# Fitting a nanobody to the helical face of HPr

This site on the phosphocarrier protein HPr poses a mixed chemical problem. Its helices expose nonpolar side chains close to arginines and a glutamate, so a binder must cover greasy surface while accommodating charges that are costly to strip of water. All structures and outcomes here come from a structural model and are plausible but untested predictions.

Target: MGVGSVERAITVAATAGLHARPAAEFVRLASAHPGAVEVRAEGRPPVDGASILGLMTLDVDRGETIVVAVDGPEAEALLDRLEAILDPG

Starting nanobody: EVQLVESGGGVVQPGGSLRLSCAASGSIFSIDFMAWYRQAPGKQRELVALIESDGDSYSADSVKGRFTISRVNAKDTVYLQMNSLRPEDTALYYCYMFERDEEGMGDYWGQGTLVTVSS

Numbering runs sequentially along each chain, not by an antibody scheme. Every substitution is in the nanobody, and each round is compared with the parent sequence, the best design up to that point.

## Round 1: F33Y, L50I and Y96P

In the binder, F33 (CDR1) lies against target I52 and M56, and L50 (CDR2) against target M56. Y96 (CDR3) covers target A20 and hydrogen-bonds to the backbone of R21. Where F33Y, L50I and Y96P are made together, predicted affinity slips. The variant has no reliable placement on HPr. Proline cannot supply tyrosine's hydrogen bond, but any of the substitutions could be responsible.

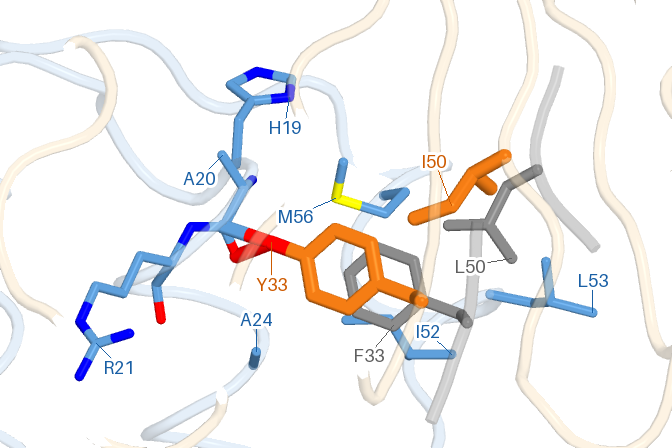
F33Y and L50I near target A20, I52 and M56, with old side chains gray, new ones orange and target residues blue. Throughout, dashed lines are the polar contacts of just the one model drawn; the text follows the consensus of the predictions, so the two can differ.

## Round 2: F33A

F33A removes the ring that meets target I52 and M56. This variant is expected to bind on par with the parent sequence, which stays. Its position on the target is uncertain, so this is weak evidence that the ring is dispensable.

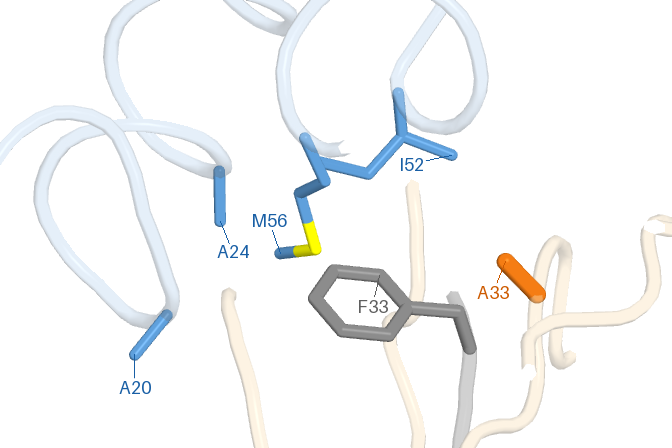
F33A with target A20, A24, I52 and M56.

## Round 3: D107Q

Binder D107, in CDR3, rests against target R21 and forms a salt bridge with it. For D107Q, we'd expect weaker binding than the parent's. No dependable pose emerges, but losing a negative charge beside an arginine is a reasonable explanation.

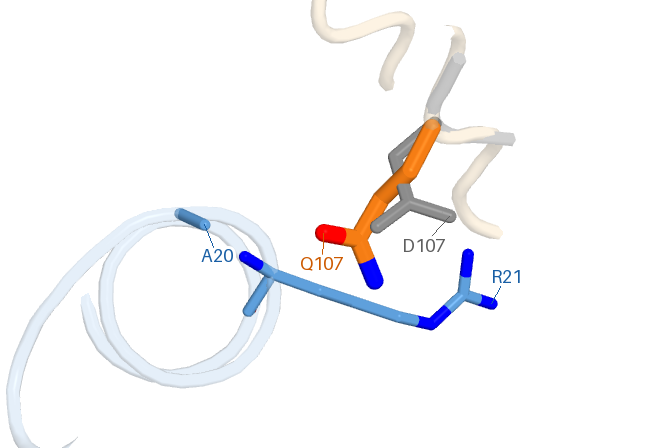
D107Q, overlaid on the earlier pose, with target A20 and R21.

## Round 4: F98Q and D107Y

F98Q replaces a CDR3 ring touching target A24, and D107Y replaces the partner of target R21. The way I see it, the pair is a predicted loss for binding. The geometry is unresolved, though giving up both nonpolar cover and the charge pair could account for it.

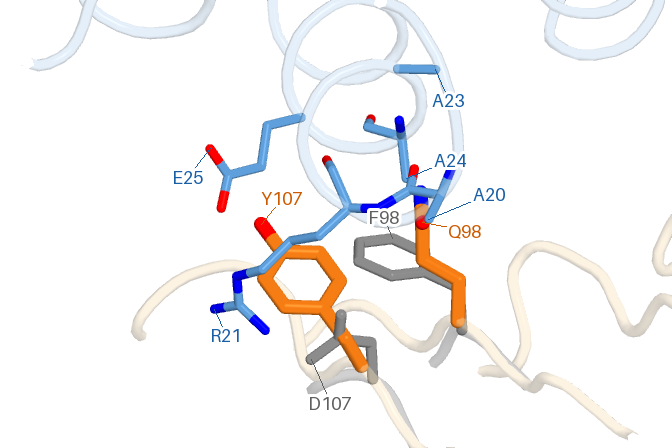
F98Q and D107Y, overlaid on the earlier pose, with target A20, R21, A24 and E25.

## Round 5: L50R, Y58F and F98I

Binder L50 contacts target M56, Y58 in CDR2 contacts target L53 and T57, and F98 contacts target A24. With L50R, Y58F and F98I, modelled affinity drops. The model cannot settle on a complex. I suspect the arginine, a charge introduced beside methionine, but it is not tested alone.

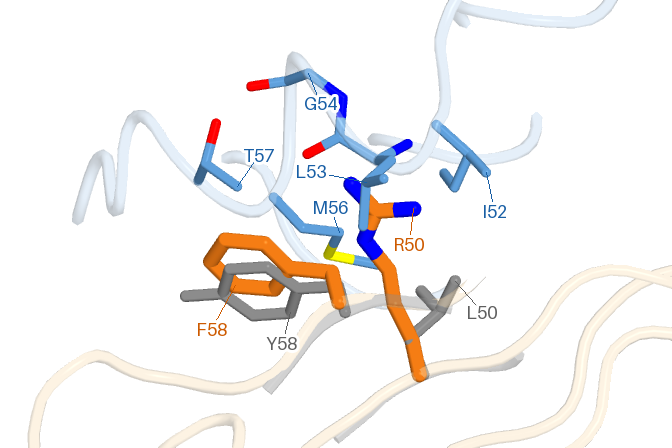
L50R and Y58F, overlaid on the earlier pose, with target I52, L53, M56 and T57.

## Round 6: F33L, E52M and D107N

Binder F33 and E52 (CDR2) both touch target I52, with F33 also reaching M56, while D107 pairs with target R21. The F33L, E52M, D107N variant is predicted to bind more weakly than the parent. Its pose is again unreliable. Asparagine keeps aspartate's shape without its charge, which may matter, though the other substitutions confound the comparison.

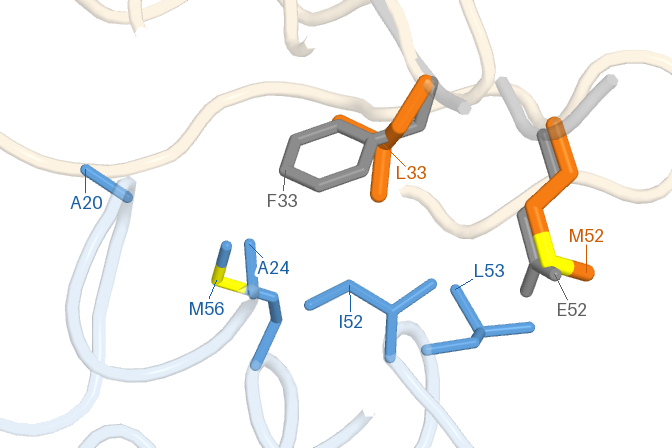
F33L and E52M, overlaid on the earlier pose, with target I52, L53 and M56.

## Round 7: F98Y

F98Y adds a hydroxyl to the ring that lies on target A24. We'd expect stronger binding than the parent's, and the substitution is carried forward. Tyrosine keeps the A24 contact, while binder M105 shifts from target R28 toward R21. The hydroxyl may suit this charged edge of the site, although the contacts here do not clearly explain the gain.

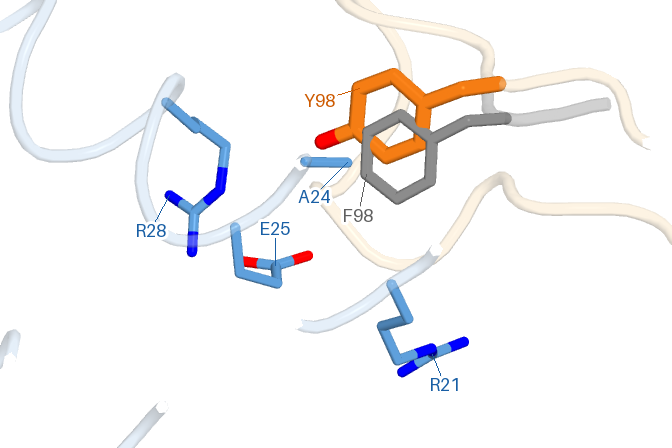
F98Y with target R21, A24, E25 and R28.

## Round 8: E52T and M105F

E52T shortens an acidic side chain next to target I52, and M105F replaces a CDR3 methionine touching target R21. I read the pair as a predicted gain for binding, and both join the parent sequence. Binder T52 now meets target L53, and F105 spans target R21 and E25. Removing a charge from a nonpolar patch could help, as could laying a ring along long charged side chains, but their contributions cannot be separated.

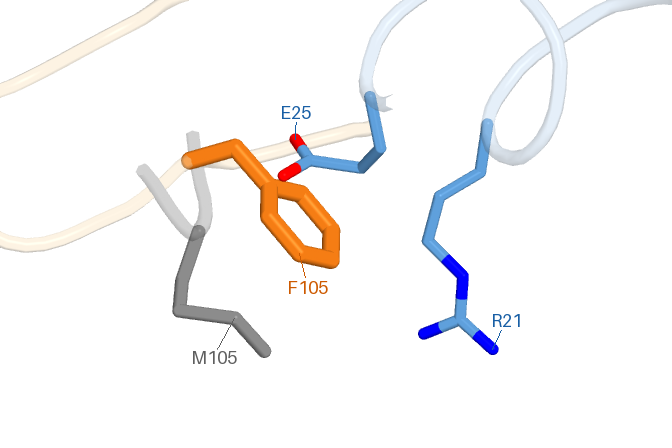
M105F with target R21 and E25.

## Round 9: D56I

Binder D56, in CDR2, sits against target L53. Where D56I is made, computed affinity falls. Isoleucine might seem a natural partner for leucine, yet it only grazes L53. The position may be too exposed to reward a hydrophobe, or aspartate may support the loop's turn.

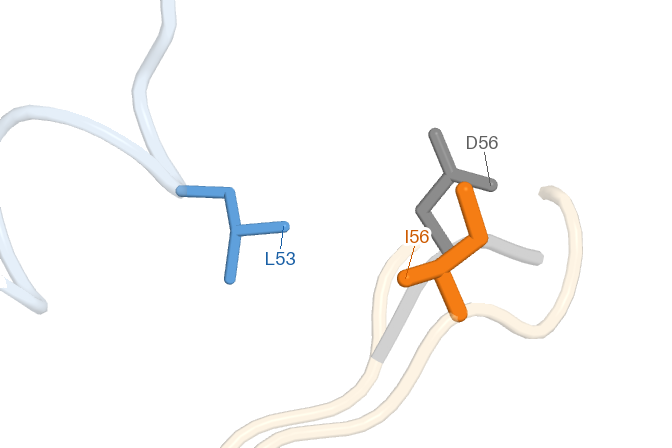
D56I with target L53.

## Round 10: Y58F

Y58F removes the hydroxyl from a ring that now contacts target T57. The variant is expected to bind about as well as the parent, which is retained. Phenylalanine reaches target L53 as well as T57, and framework Y37 picks up target M56. Apparently the hydroxyl contributes little, and the extra contact buys little.

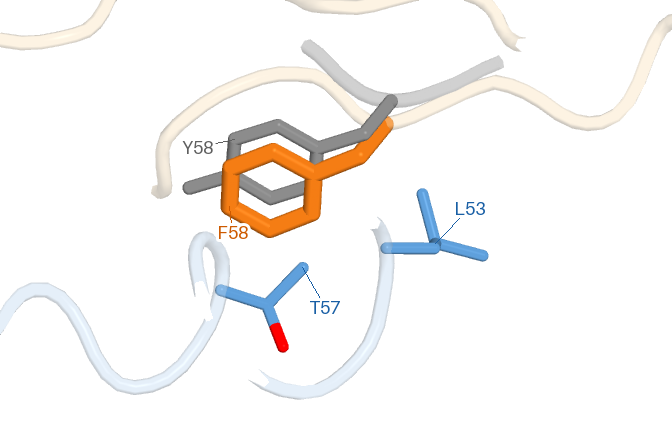
Y58F with target L53 and T57.

## Round 11: F33L and L50F

Binder F33 now touches target A24, I52 and M56, and L50 touches target L53 and M56. For F33L with L50F, we'd expect far weaker binding than the parent's. L33 loses A24, while F50 extends to target T57. Both remain nonpolar, so shape is the likelier problem: moving bulk from one position to the other may spoil the fit around target M56.

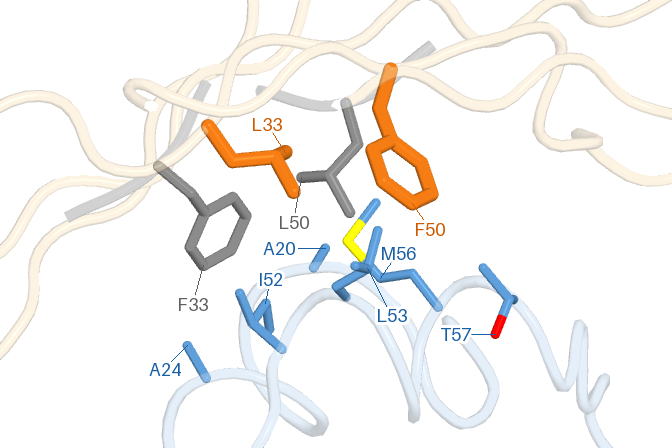
L50F and F33L with target A24, I52, L53, M56 and T57.

## Round 12: Y58R

Y58R puts a long, basic side chain in place of the ring on target T57. As I see it, this is a predicted gain, and it is kept. Arginine lies along target L53 and T57 and hydrogen-bonds to T57. Binder Y37, L47 and L50 also gain contacts with target M56, T57 and I52, respectively. A flexible stem with a polar tip probably suits this boundary between leucine and threonine.

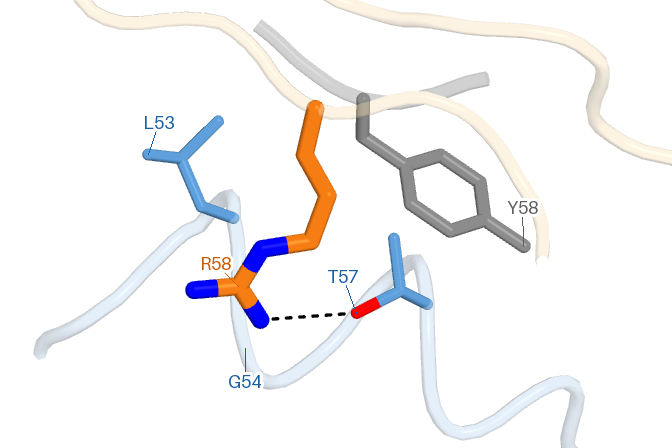
Y58R with target L53, G54 and T57.

## Round 13: S57H and Y98H

Binder S57, in CDR2, only brushes target L53, whereas Y98 covers target A24 and in this parent hydrogen-bonds to E25. Where S57H and Y98H are made, predicted affinity declines. H57 remains peripheral, and H98 keeps A24 but loses the bond to E25. Binder R100 also leaves target R28, giving up a contact along with a like-charge approach. The lost hydrogen bond may contribute, but neither histidine is tested alone.

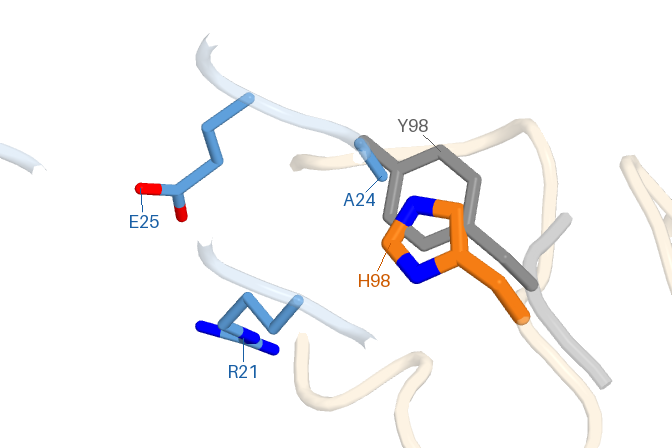
Y98H with target R21, A24 and E25.

## Round 14: T52H, R58N and Y96H

Binder T52 and R58 share target L53, R58 bonds to target T57, and Y96 engages target A20 and the R21 backbone. The T52H, R58N, Y96H variant is predicted to bind far more weakly than the parent. No trustworthy pose is found; disturbing both ends of the interface at once may be too much.

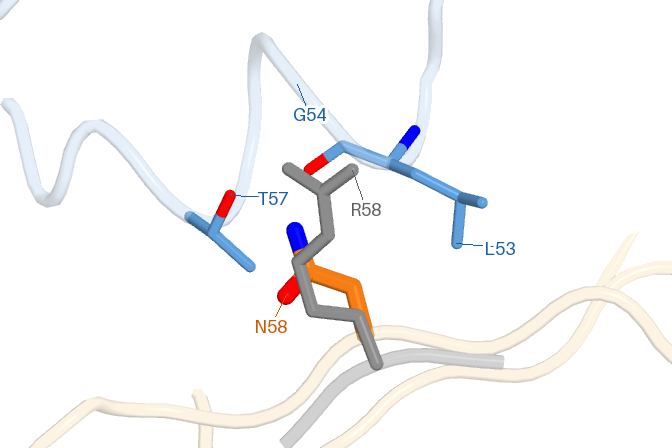
R58N, overlaid on the earlier pose, with target L53, G54 and T57.

## Round 15: Y96M

Y96M replaces the ring that covers target A20 and bonds to the R21 backbone. We'd expect binding on par with the parent's, so the parent stays. Methionine makes only glancing contact with target A20 and M56. Binder Y37 loses its hold on those residues and L50 leaves target I52, but F33 gains target A20 and L47 gains a backbone hydrogen bond to target D59. The losses and gains seem to cancel.

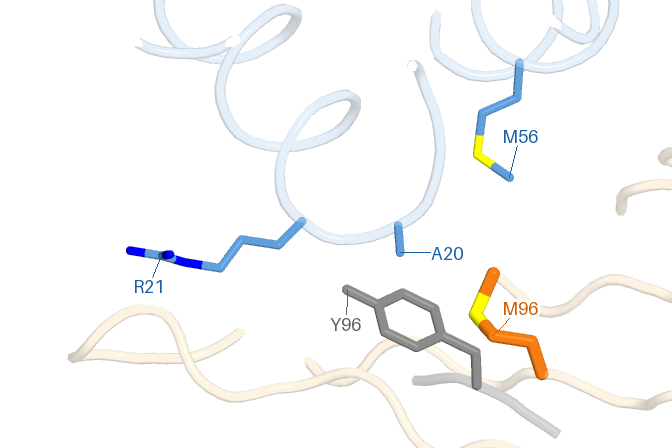
Y96M with target A20, R21 and M56.

## Round 16: Y96M, Y98V and G106S

In CDR3, Y96 engages target A20 and the R21 backbone, Y98 engages target A24 and E25, and G106 has no steady partner. To my eye, Y96M, Y98V and G106S together are a predicted gain, and all are carried forward.

M96, V98 and F33 now gather around target A20, while S106 skims target R21. Framework R45 meets target H19 and hydrogen-bonds to the A16 backbone. Binder Y37 loses its A20 bond and M56 contact, and R100 no longer leans on target R28. Smaller side chains may let the helix seat differently, making the tyrosine hydrogen bonds unnecessary. Since Y96M alone is neutral, the gain appears to need at least one of its companions.

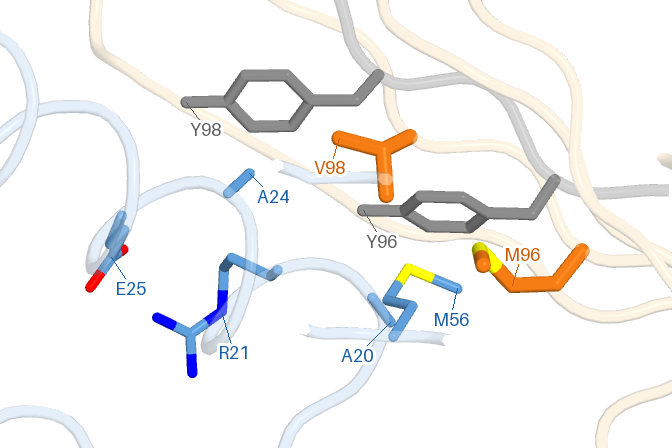
Y98V and Y96M with target A20, R21, A24, E25 and M56.

## Round 17: V98L, R100G and D107N

Binder V98 touches target A20, and R100 in CDR3 sits near the like charge of target R28. D107 contacts target A20 and R21 and bonds to the R21 backbone. Where V98L, R100G and D107N are made, modelled affinity falls sharply.

L98 reaches target A24 as well as A20, while binder F33 loses both, and L47 loses its bond to target D59. N107 keeps only the backbone hydrogen bond. G100 removes the like-charge pairing, and binder D101 gains a backbone hydrogen bond to target R28, yet these do not compensate. Leucine may crowd out F33, though the lost aspartate or a floppier loop could also be responsible.

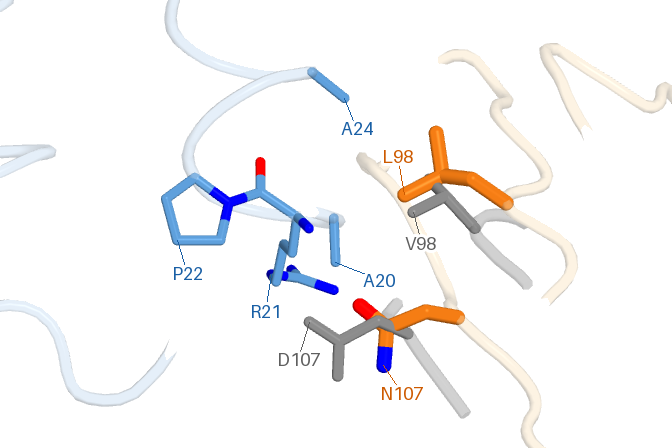
V98L and D107N with target A20, R21, P22 and A24.

## The resulting design

The best design is that of round 16, which differs from the start by E52T, Y58R, Y96M, F98V, M105F and G106S. It is predicted to bind far better than the starting nanobody, with a confidently modelled interface.

Final sequence: EVQLVESGGGVVQPGGSLRLSCAASGSIFSIDFMAWYRQAPGKQRELVALITSDGDSRSADSVKGRFTISRVNAKDTVYLQMNSLRPEDTALYYCMMVERDEEGFSDYWGQGTLVTVSS

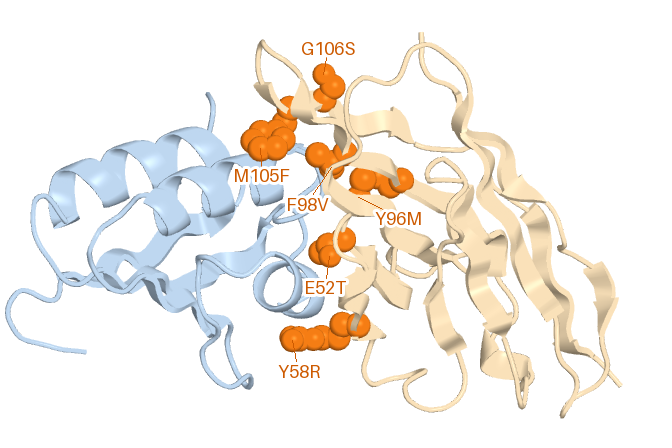
The final complex, with HPr pale blue, the nanobody pale orange and side chains that differ from the start as orange spheres.

## What HPr asks of a binder

The predictions favor well-fitted nonpolar cover over target A20, A24, I52, L53 and M56. Binder F33 bridges the helices, L50 lies on target I52, L53 and M56, and M96 and V98 close around target A20 with framework W109. Elsewhere in the framework, Y37, R45 and L47 surround target H19, with R45 forming a salt bridge to target D61.

At the edges, the model prefers arginine at binder position 58, along target L53 and T57, although its hydrogen bond does not persist in the final complex. Small, neutral T52 beside target L53 and aromatic F105 across target R21, A24, E25 and R28 are favored as a pair. Aspartate is worth keeping at binder position 107: every variant replacing it is predicted to bind more weakly, even though its final contacts with target R21 include no salt bridge.

The predictions discourage isoleucine at binder position 56 and, less certainly because other substitutions accompany them, a bulky or charged residue at 50 and leucine at 33. Extra hydrophobicity is not reliably rewarded, so each side chain is best judged by how it fits with its neighbors.